# Fitting a nanobody to the strands of ribosomal protein uS17

A glutamate stands out on the strands of small ribosomal subunit protein uS17 from Ureaplasma parvum serovar 3, a negative charge with a lysine, a histidine and exposed aliphatic side chains for neighbours. Our binder, a 121-residue nanobody, lies across this surface using all three CDR loops and part of its framework.

Target sequence: MERSRRKVLEGLVVSDKMQKTVVVSVETKSKHPIYRKLVISHKKYHAHNDNDDAKVGDLVEITETRPLSATKNWRVSKILERAR

Starting nanobody: QVQLVETGGGLVQPGGSLRLSCTASGFTSRVSEWHWVRQAPGKGLEWLSGIYSTVNRRFYADSVKGRFTISRDNAKNTLYLQMNSLQPDDTAVYFCAKEELTTTDDDRVYWGQGTQVTVSS

Modelled complex:
């Protein structure tokens, strides 16, 4: 029987203003079947940021965890590319 | 005032190449995503490609993967689309769009006026 795996997402850090927490914007590409306007959307995630390592503009991997607060059940698991 | 201006469109023969440019002004957001989108006559918008403003992560629609290359030059506030192996069904108005990424789900998307690309013999 195949078990559920923790979700892994990647996205861009849009805020690093809180200690040990970043806001990560994860792109969701979808096309509205009737609406002609392009529908590219982003969902925002609060992720635990060990040692405040990830910074605004960095591309990160976030991994689902147990809830760390009311709004934080993700952690930064990897910094994929630093902003330049 | 926020502005995007596309250039580089024109008439090209099948198999040919064009390079589109889009120059941005008036944007203040540090974190954004650029997009290229096209609209063929009588059709809806087709997303083609995207690139983040702060890292070199690029995205492509399957329909253009391998033929089109997105790039940017942040010093010039300019986005590029290199289009190779153009065919008549690539004929469309090509739009530059820029999405300012915020901490909420209220991201804003800005559009240029578009540039016409016509592929015909």
């Amino acid at each position: 029987m195949e078990r559920s795996r923790r979700k892994v997402l990647e996205g861009l850090v849009v805020s690093d203003k809180m200690q040990k927490t970043v806001v990560v914007s994860v792109e969701t590409k979808s096309k509205h079947p009737i609406y002609r306007k392009l529908v590219i959307s982003h969902k925002k995630y609060h992720a635990h940021n060990d040692n405040d390592d990830a910074k605004v503009g960095d591309l990160v991997e976030i991994t689902e965890t147990r809830p760390l607060s009311a709004t934080k059940n993700w952690r930064v698991s990897k910094i994929l590319e630093r902003a330049r | 005032q926020v502005q995007l201006v596309e250039t580089g469109g024109g008439l090209v023969q099948p198999g040919g190449s064009l390079r589109l440019s889009c120059t941005a002004s008036g944007f203040t957001s540090r974190v954004s995503e650029w997009h290229w989108v096209r609209q063929a006559p009588g059709k809806g918008l087709e997303w083609l490609s995207g690139i983040y403003s702060t890292v070199n992560r690029r995205f492509y629609a399957d329909s253009v993967k391998g033929r089109f290359t997105i790039s940017r030059d942040n010093a010039k506030n300019t986005l590029y689309l290199q289009m190779n192996s153009l065919q008549p069904d690539d004929t469309a108005v090509y739009f530059c769009a820029k999405e300012e990424l915020t901490t909420t789900d209220d991201d804003r998307v800005y559009w240029g006026q578009g540039t016409q690309v016509t592929v015909s013999s």

Every structure here, and every gain, loss or tie, is a computational estimate rather than a measurement. Numbering runs sequentially along each chain and follows no antibody scheme.

At the start, the binder's CDR1 places E33 near that glutamate, target E27. CDR2 covers target L12 and L59 and reaches the C-terminal tail, while CDR3 runs along target H42 and K44. Each design is built on the current lead, the best so far, and judged against it.

## Design 1: E99T

In the binder's CDR3, E99 lies against target H42 and hydrogen-bonds to it. The E99T form of the binder is predicted to grip the target more tightly, and it becomes the current lead. Threonine only grazes target I40 and H42, so new contacts do not explain the gain. Perhaps holding a carboxylate in the interface costs more than its hydrogen bond repays.

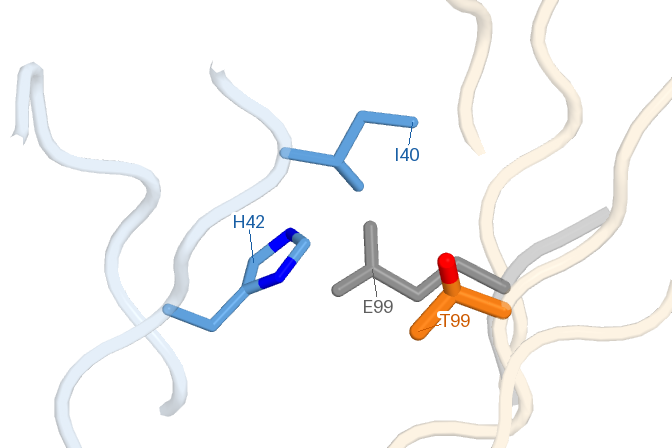
E99T beside target I40 and H42, with the old side chain gray, the new one orange and target residues blue. Each close-up shows one of several predicted models, with close polar atoms joined by dashes; a bond that most other predictions lack is treated as absent in the text.

## Design 2: V31L + H35N

Both replacements fall in CDR1, where V31 rests on target L12 and H35 on target I40. Edited this way, the binder is expected to bind more strongly, and both are carried forward. L31 settles against target V14 and V56, while N35 hydrogen-bonds to target E27. Elsewhere, binder E33, R57 and F59 gain contacts with target E27, E81 and E10, respectively. Better hydrophobic fit and an amide partner for the glutamate could each help, but their shares cannot be separated.

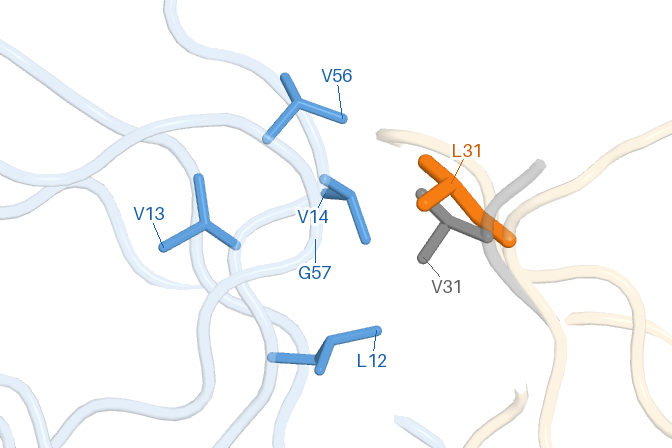
V31L with target L12, V14 and V56.

## Design 3: L31W

Tryptophan replaces the binder leucine that spans target V14 and V56. The L31W variant's modelled grip is far looser than before. The indole keeps only V56, and CDR3 loses contacts with target L12, H42 and K43 while gaining one with V14. The ring is probably too bulky here and disturbs how the other loops sit.

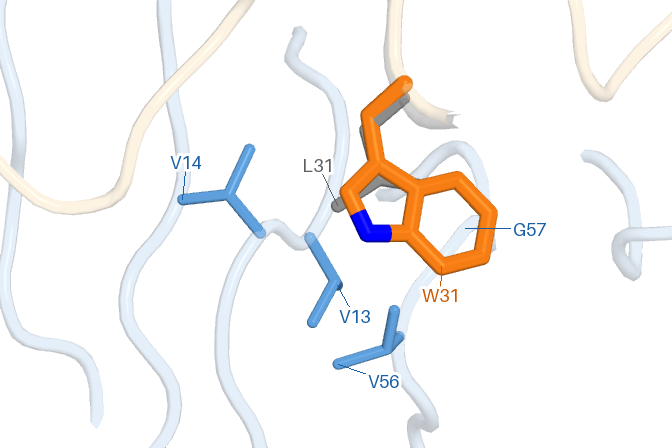
L31W with target V13, V14, V56 and G57.

## Design 4: D107H

D107, in the binder's CDR3, forms a salt bridge with target K44. Against the target, the D107H variant is predicted to perform worse than the current lead. Histidine touches target S41 and hydrogen-bonds to the backbone of target I40, but the bridge is gone, as are hydrogen bonds from binder T102 and D106. The charge pair seems to help hold the loop against the strand.

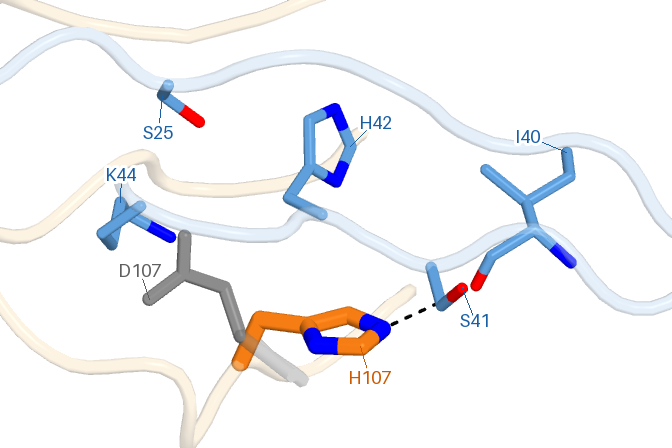
D107H with target I40, S41, H42 and K44.

## Design 5: R57Y

In CDR2, R57 pairs with target E10, leans on target L59 and hydrogen-bonds through its backbone to target E81. According to the prediction, the R57Y variant binds about as well as the current lead, which keeps arginine. Tyrosine preserves the packing and the backbone bond, suggesting that the salt bridge adds little.

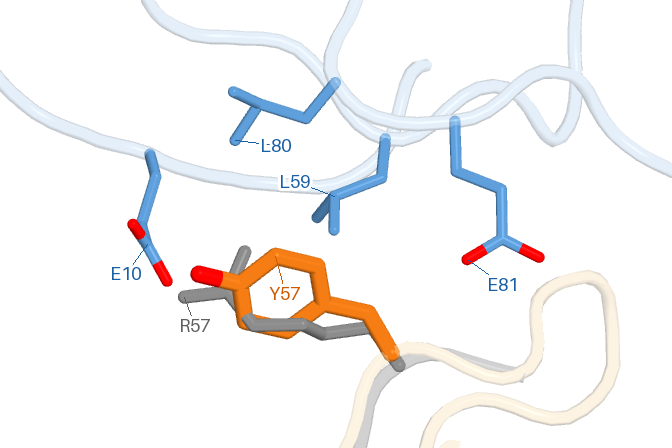
R57Y with target E10, L59 and E81.

## Design 6: E33R

Binder E33 hydrogen-bonds to target H42 and lies against the like-charged target E27. The E33R form is computed to grip the target more tightly, and it takes over as the current lead. Arginine makes a salt bridge with E27, although it comes close to the positive charge of target K29. Relief of the repulsion between two carboxylates is a likely cause, and this comparison alone cannot say whether the bridge adds anything.

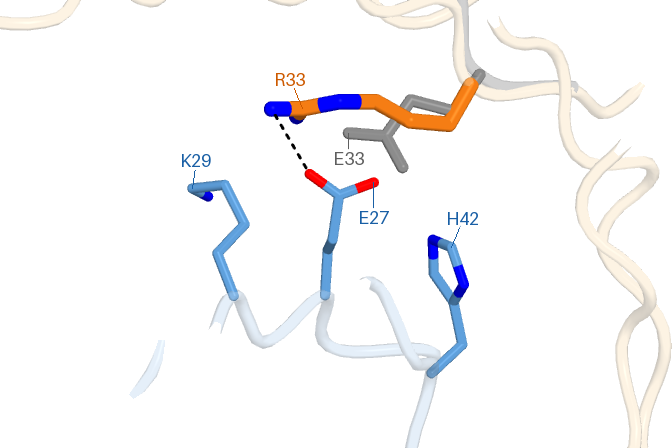
E33R with target E27, K29 and H42.

## Design 7: R57E

This replacement reverses the charge of binder R57, the partner of target E10, L59 and E81. With R57E, the binder is expected to bind about as strongly, and the current lead stays. Glutamate loses the bridge and sits near the negative E81, yet retains the L59 packing and the backbone bond. Those shared contacts apparently matter more than charge.

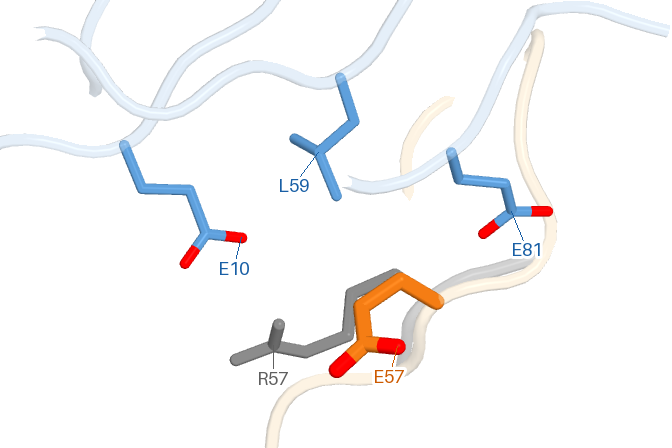
R57E with target E10, L59 and E81.

## Design 8: Y52L

The ring of Y52, in CDR2, lies across target L12 and L59. The Y52L variant's predicted grip is much looser than before. Leucine reaches only L12, and a new hydrogen bond from binder R30 to the backbone of target V56 does not compensate. Covering both target leucines seems to take the breadth of an aromatic ring.

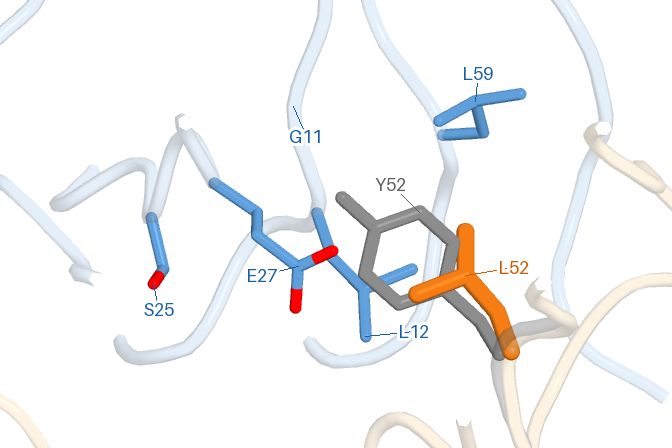
Y52L with target G11, L12 and L59.

## Design 9: V55D

Further along CDR2, V55 sits against target L59 and E81. In the model, the V55D variant performs worse than the current lead. Aspartate loses L59 and brings its charge up to E81, so lost hydrophobic contact and repulsion may both contribute.

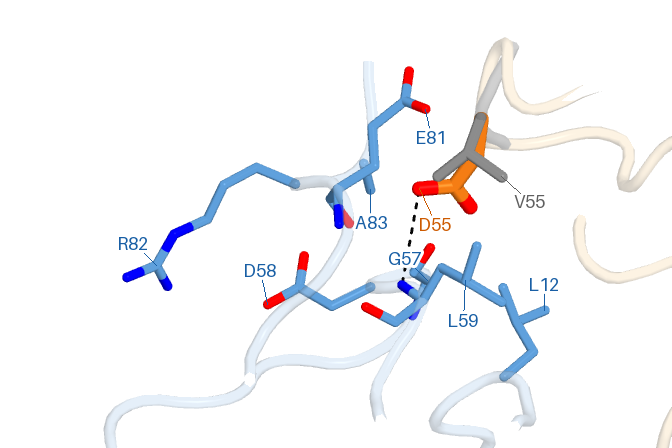
V55D with target L59, E81 and A83.

## Design 10: T103Q

T103 in CDR3 only brushes target V14, S15, V23 and K44. The prediction has the T103Q variant binding much like the current lead, so threonine stays. Glutamine reaches target S15 and hydrogen-bonds to it, which may be little more than an even trade for bonds to water.

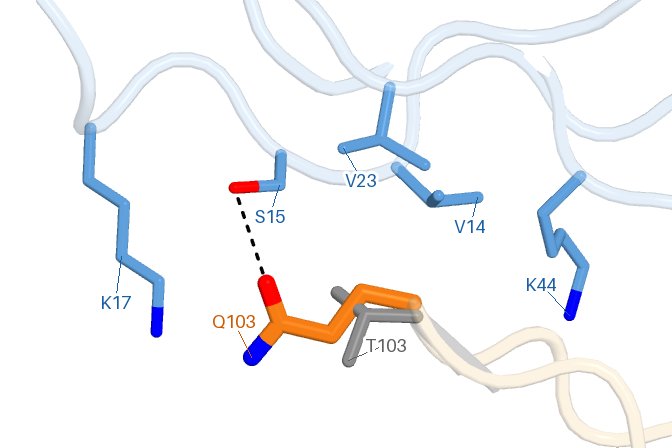
T103Q with target V14, S15, V23 and K44.

## Design 11: D105Q

Binder D105 touches target K43 and hydrogen-bonds to the backbone of target K44. The D105Q form is predicted to grip about as tightly and is not kept. Glutamine preserves the hydrogen bond but gives up K43. Binder T103 gains contact with target V14, while binder W47 loses target L38. A neutral polar group evidently can stand in for this acid.

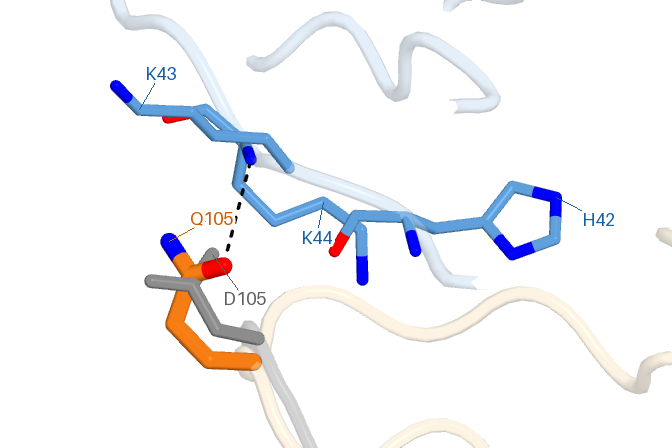
D105Q with target H42, K43 and K44.

## Design 12: R33S

Serine replaces binder R33, which bridges to target E27 and lies near target K29. So edited, the binder is expected to bind about as strongly, and the current lead keeps arginine. Serine hydrogen-bonds to E27 and puts no charge beside K29. This suggests that the earlier gain comes mainly from removing the binder's glutamate, with no need for a salt bridge.

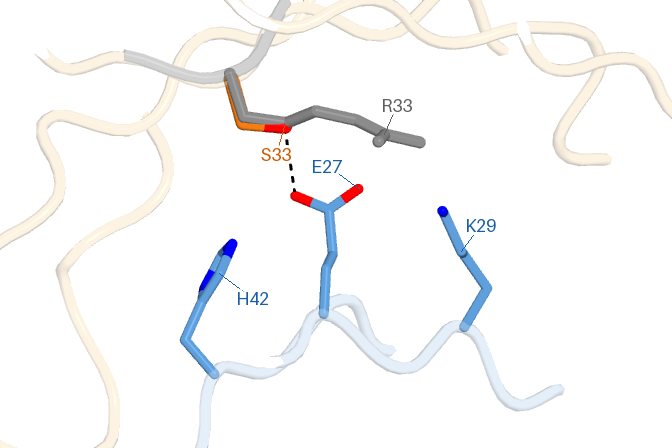
R33S with target E27, K29 and H42.

## Design 13: V55R

Here arginine takes the place of the binder valine resting on target L59 and E81. The V55R variant's computed grip is far looser than before. Arginine adds packing with target L12 and A83 and hydrogen bonds to the target backbone at G57, R82 and A83. However, binder T54 loses its hold on target G57 and R84. The long side chain probably wins its contacts by displacing a more valuable neighbour.

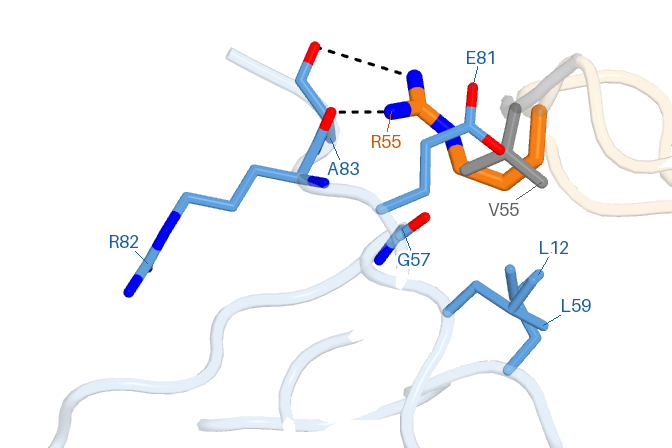
V55R with target L12, G57, L59, E81, R82 and A83.

## Design 14: D107W

Tryptophan replaces binder D107, the charge partner of target K44. The D107W variant is predicted to perform far worse than the current lead. The indole lies against target S25 and H42 and hydrogen-bonds to the serine, while binder L101 comes off target L12 and H42. As with histidine, both the bridge and binder T102's bond to K44 disappear, and the extra bulk may compound the loss.

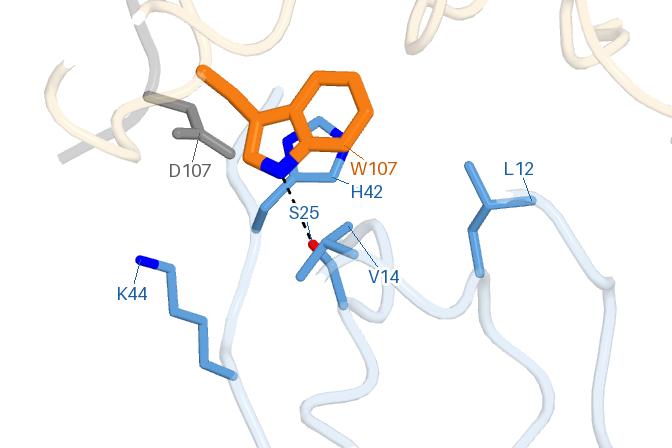
D107W with target S25, H42 and K44.

## Design 15: Y52N + L101W

Binder Y52 covers target L12 and L59, and L101 in CDR3 meets the same L12 along with target H42. According to the prediction, the Y52N + L101W variant binds far worse than the current lead. The model finds no reliable placement for it, so there are no contacts to interpret, and this design alone cannot apportion the loss.

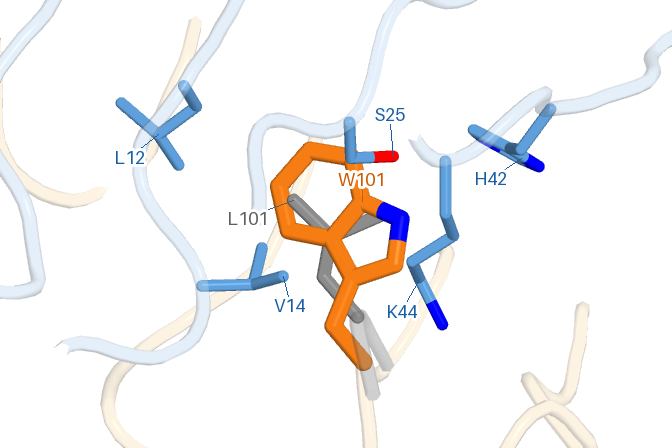
L101W, from the paired replacement, with target L12, V14, S25 and H42.

## Design 16: L101W

Now only binder L101, lying on target L12 and H42, is replaced. The L101W form is predicted to grip the target less tightly. Tryptophan keeps both contacts, adds target V14 and hydrogen-bonds to target S25, but binder T102 and D105 lose their bonds to target K44. Making room for the ring seems to pull CDR3 out of position.

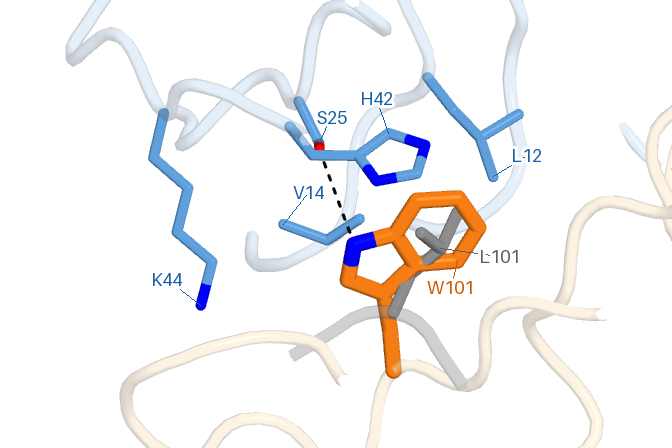
L101W alone, with target L12, V14, S25, H42 and K44.

## Design 17: N56L

N56 in CDR2 lies against target R84 and hydrogen-bonds to it, while its backbone bonds to target E81. With N56L, the binder is expected to bind about as strongly, so asparagine stays. Leucine loses only the hydrogen bond to R84, which is probably worth little at the exposed end of a chain.

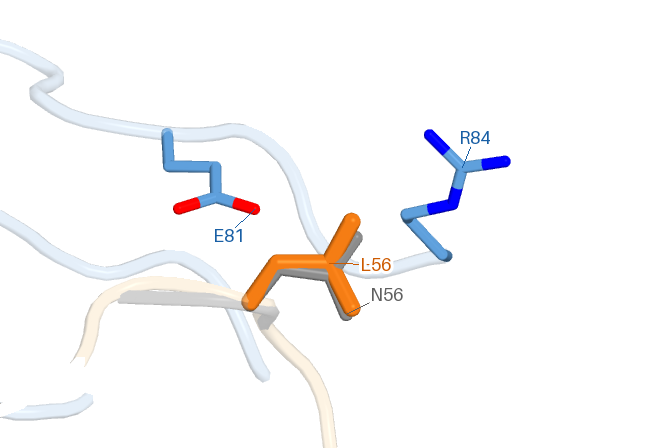
N56L with target E81 and R84.

## Design 18: Y52N

Asparagine alone replaces the binder tyrosine over target L12 and L59. The Y52N variant's modelled grip is looser than before. Like leucine, it keeps L12 and loses L59, again pointing to the ring's reach, though the contacts do not explain why leucine costs more. Since Y52N and L101W each hurt alone, both likely contribute to their larger joint loss.

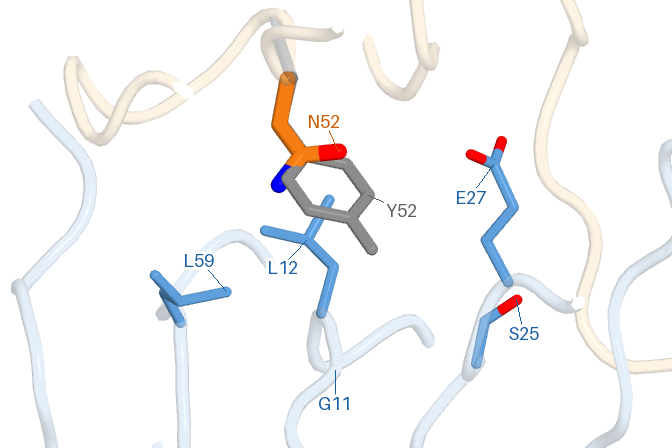
Y52N with target G11, L12 and L59.

## The best design: V31L + E33R + H35N + E99T

The best of the series is design 6, which is predicted to bind far better than the starting nanobody, with a confidently modelled interface.

Final sequence: QVQLVETGGGLVQPGGSLRLSCTASGFTSRLSRWNWVRQAPGKGLEWLSGIYSTVNRRFYADSVKGRFTISRDNAKNTLYLQMNSLQPDDTAVYFCAKTELTTTDDDRVYWGQGTQVTVSS

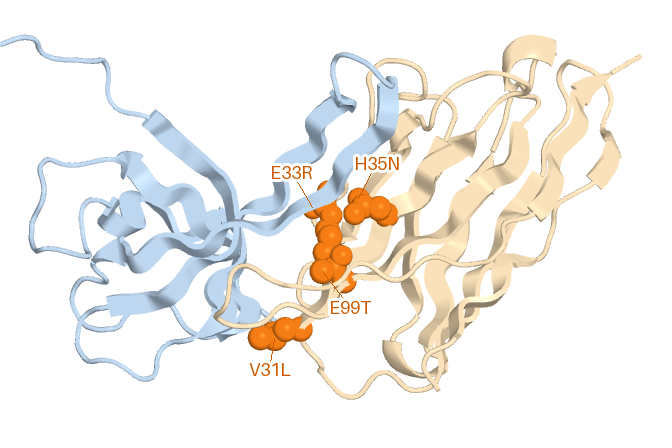
The whole final complex, with the target pale blue, the binder pale orange and side chains that differ from the start as orange spheres.

## What this target wants from a binder

The predictions favor hydrophobic side chains of matched size over target L12, V14, V56 and L59. In the binder, that means tyrosine at 52, valine at 55 and leucines at 31 and 101. Framework residues V37, L45, W47 and W111 cover target L38 and I40, though no design varies them.

Near target E27, the models prefer a hydrogen-bond donor to an acid at binder position 33, with arginine and serine about equal. Binder N35 fits that pattern but is tested only together with L31, and threonine is favored over glutamate at 99. An acid is preferred at binder 107, where aspartate pairs with target K44. Binder positions 56, 57, 103 and 105 tolerate the replacements tried.

The predictions argue against acids facing target E27 or at binder 55, against losing the ring at 52, and against oversized side chains at 31, 55, 101 and 107. Extra side-chain contacts appear to be a poor exchange for the backbone hydrogen bonds that seat CDR2 on the target's tail and CDR3 along its strand.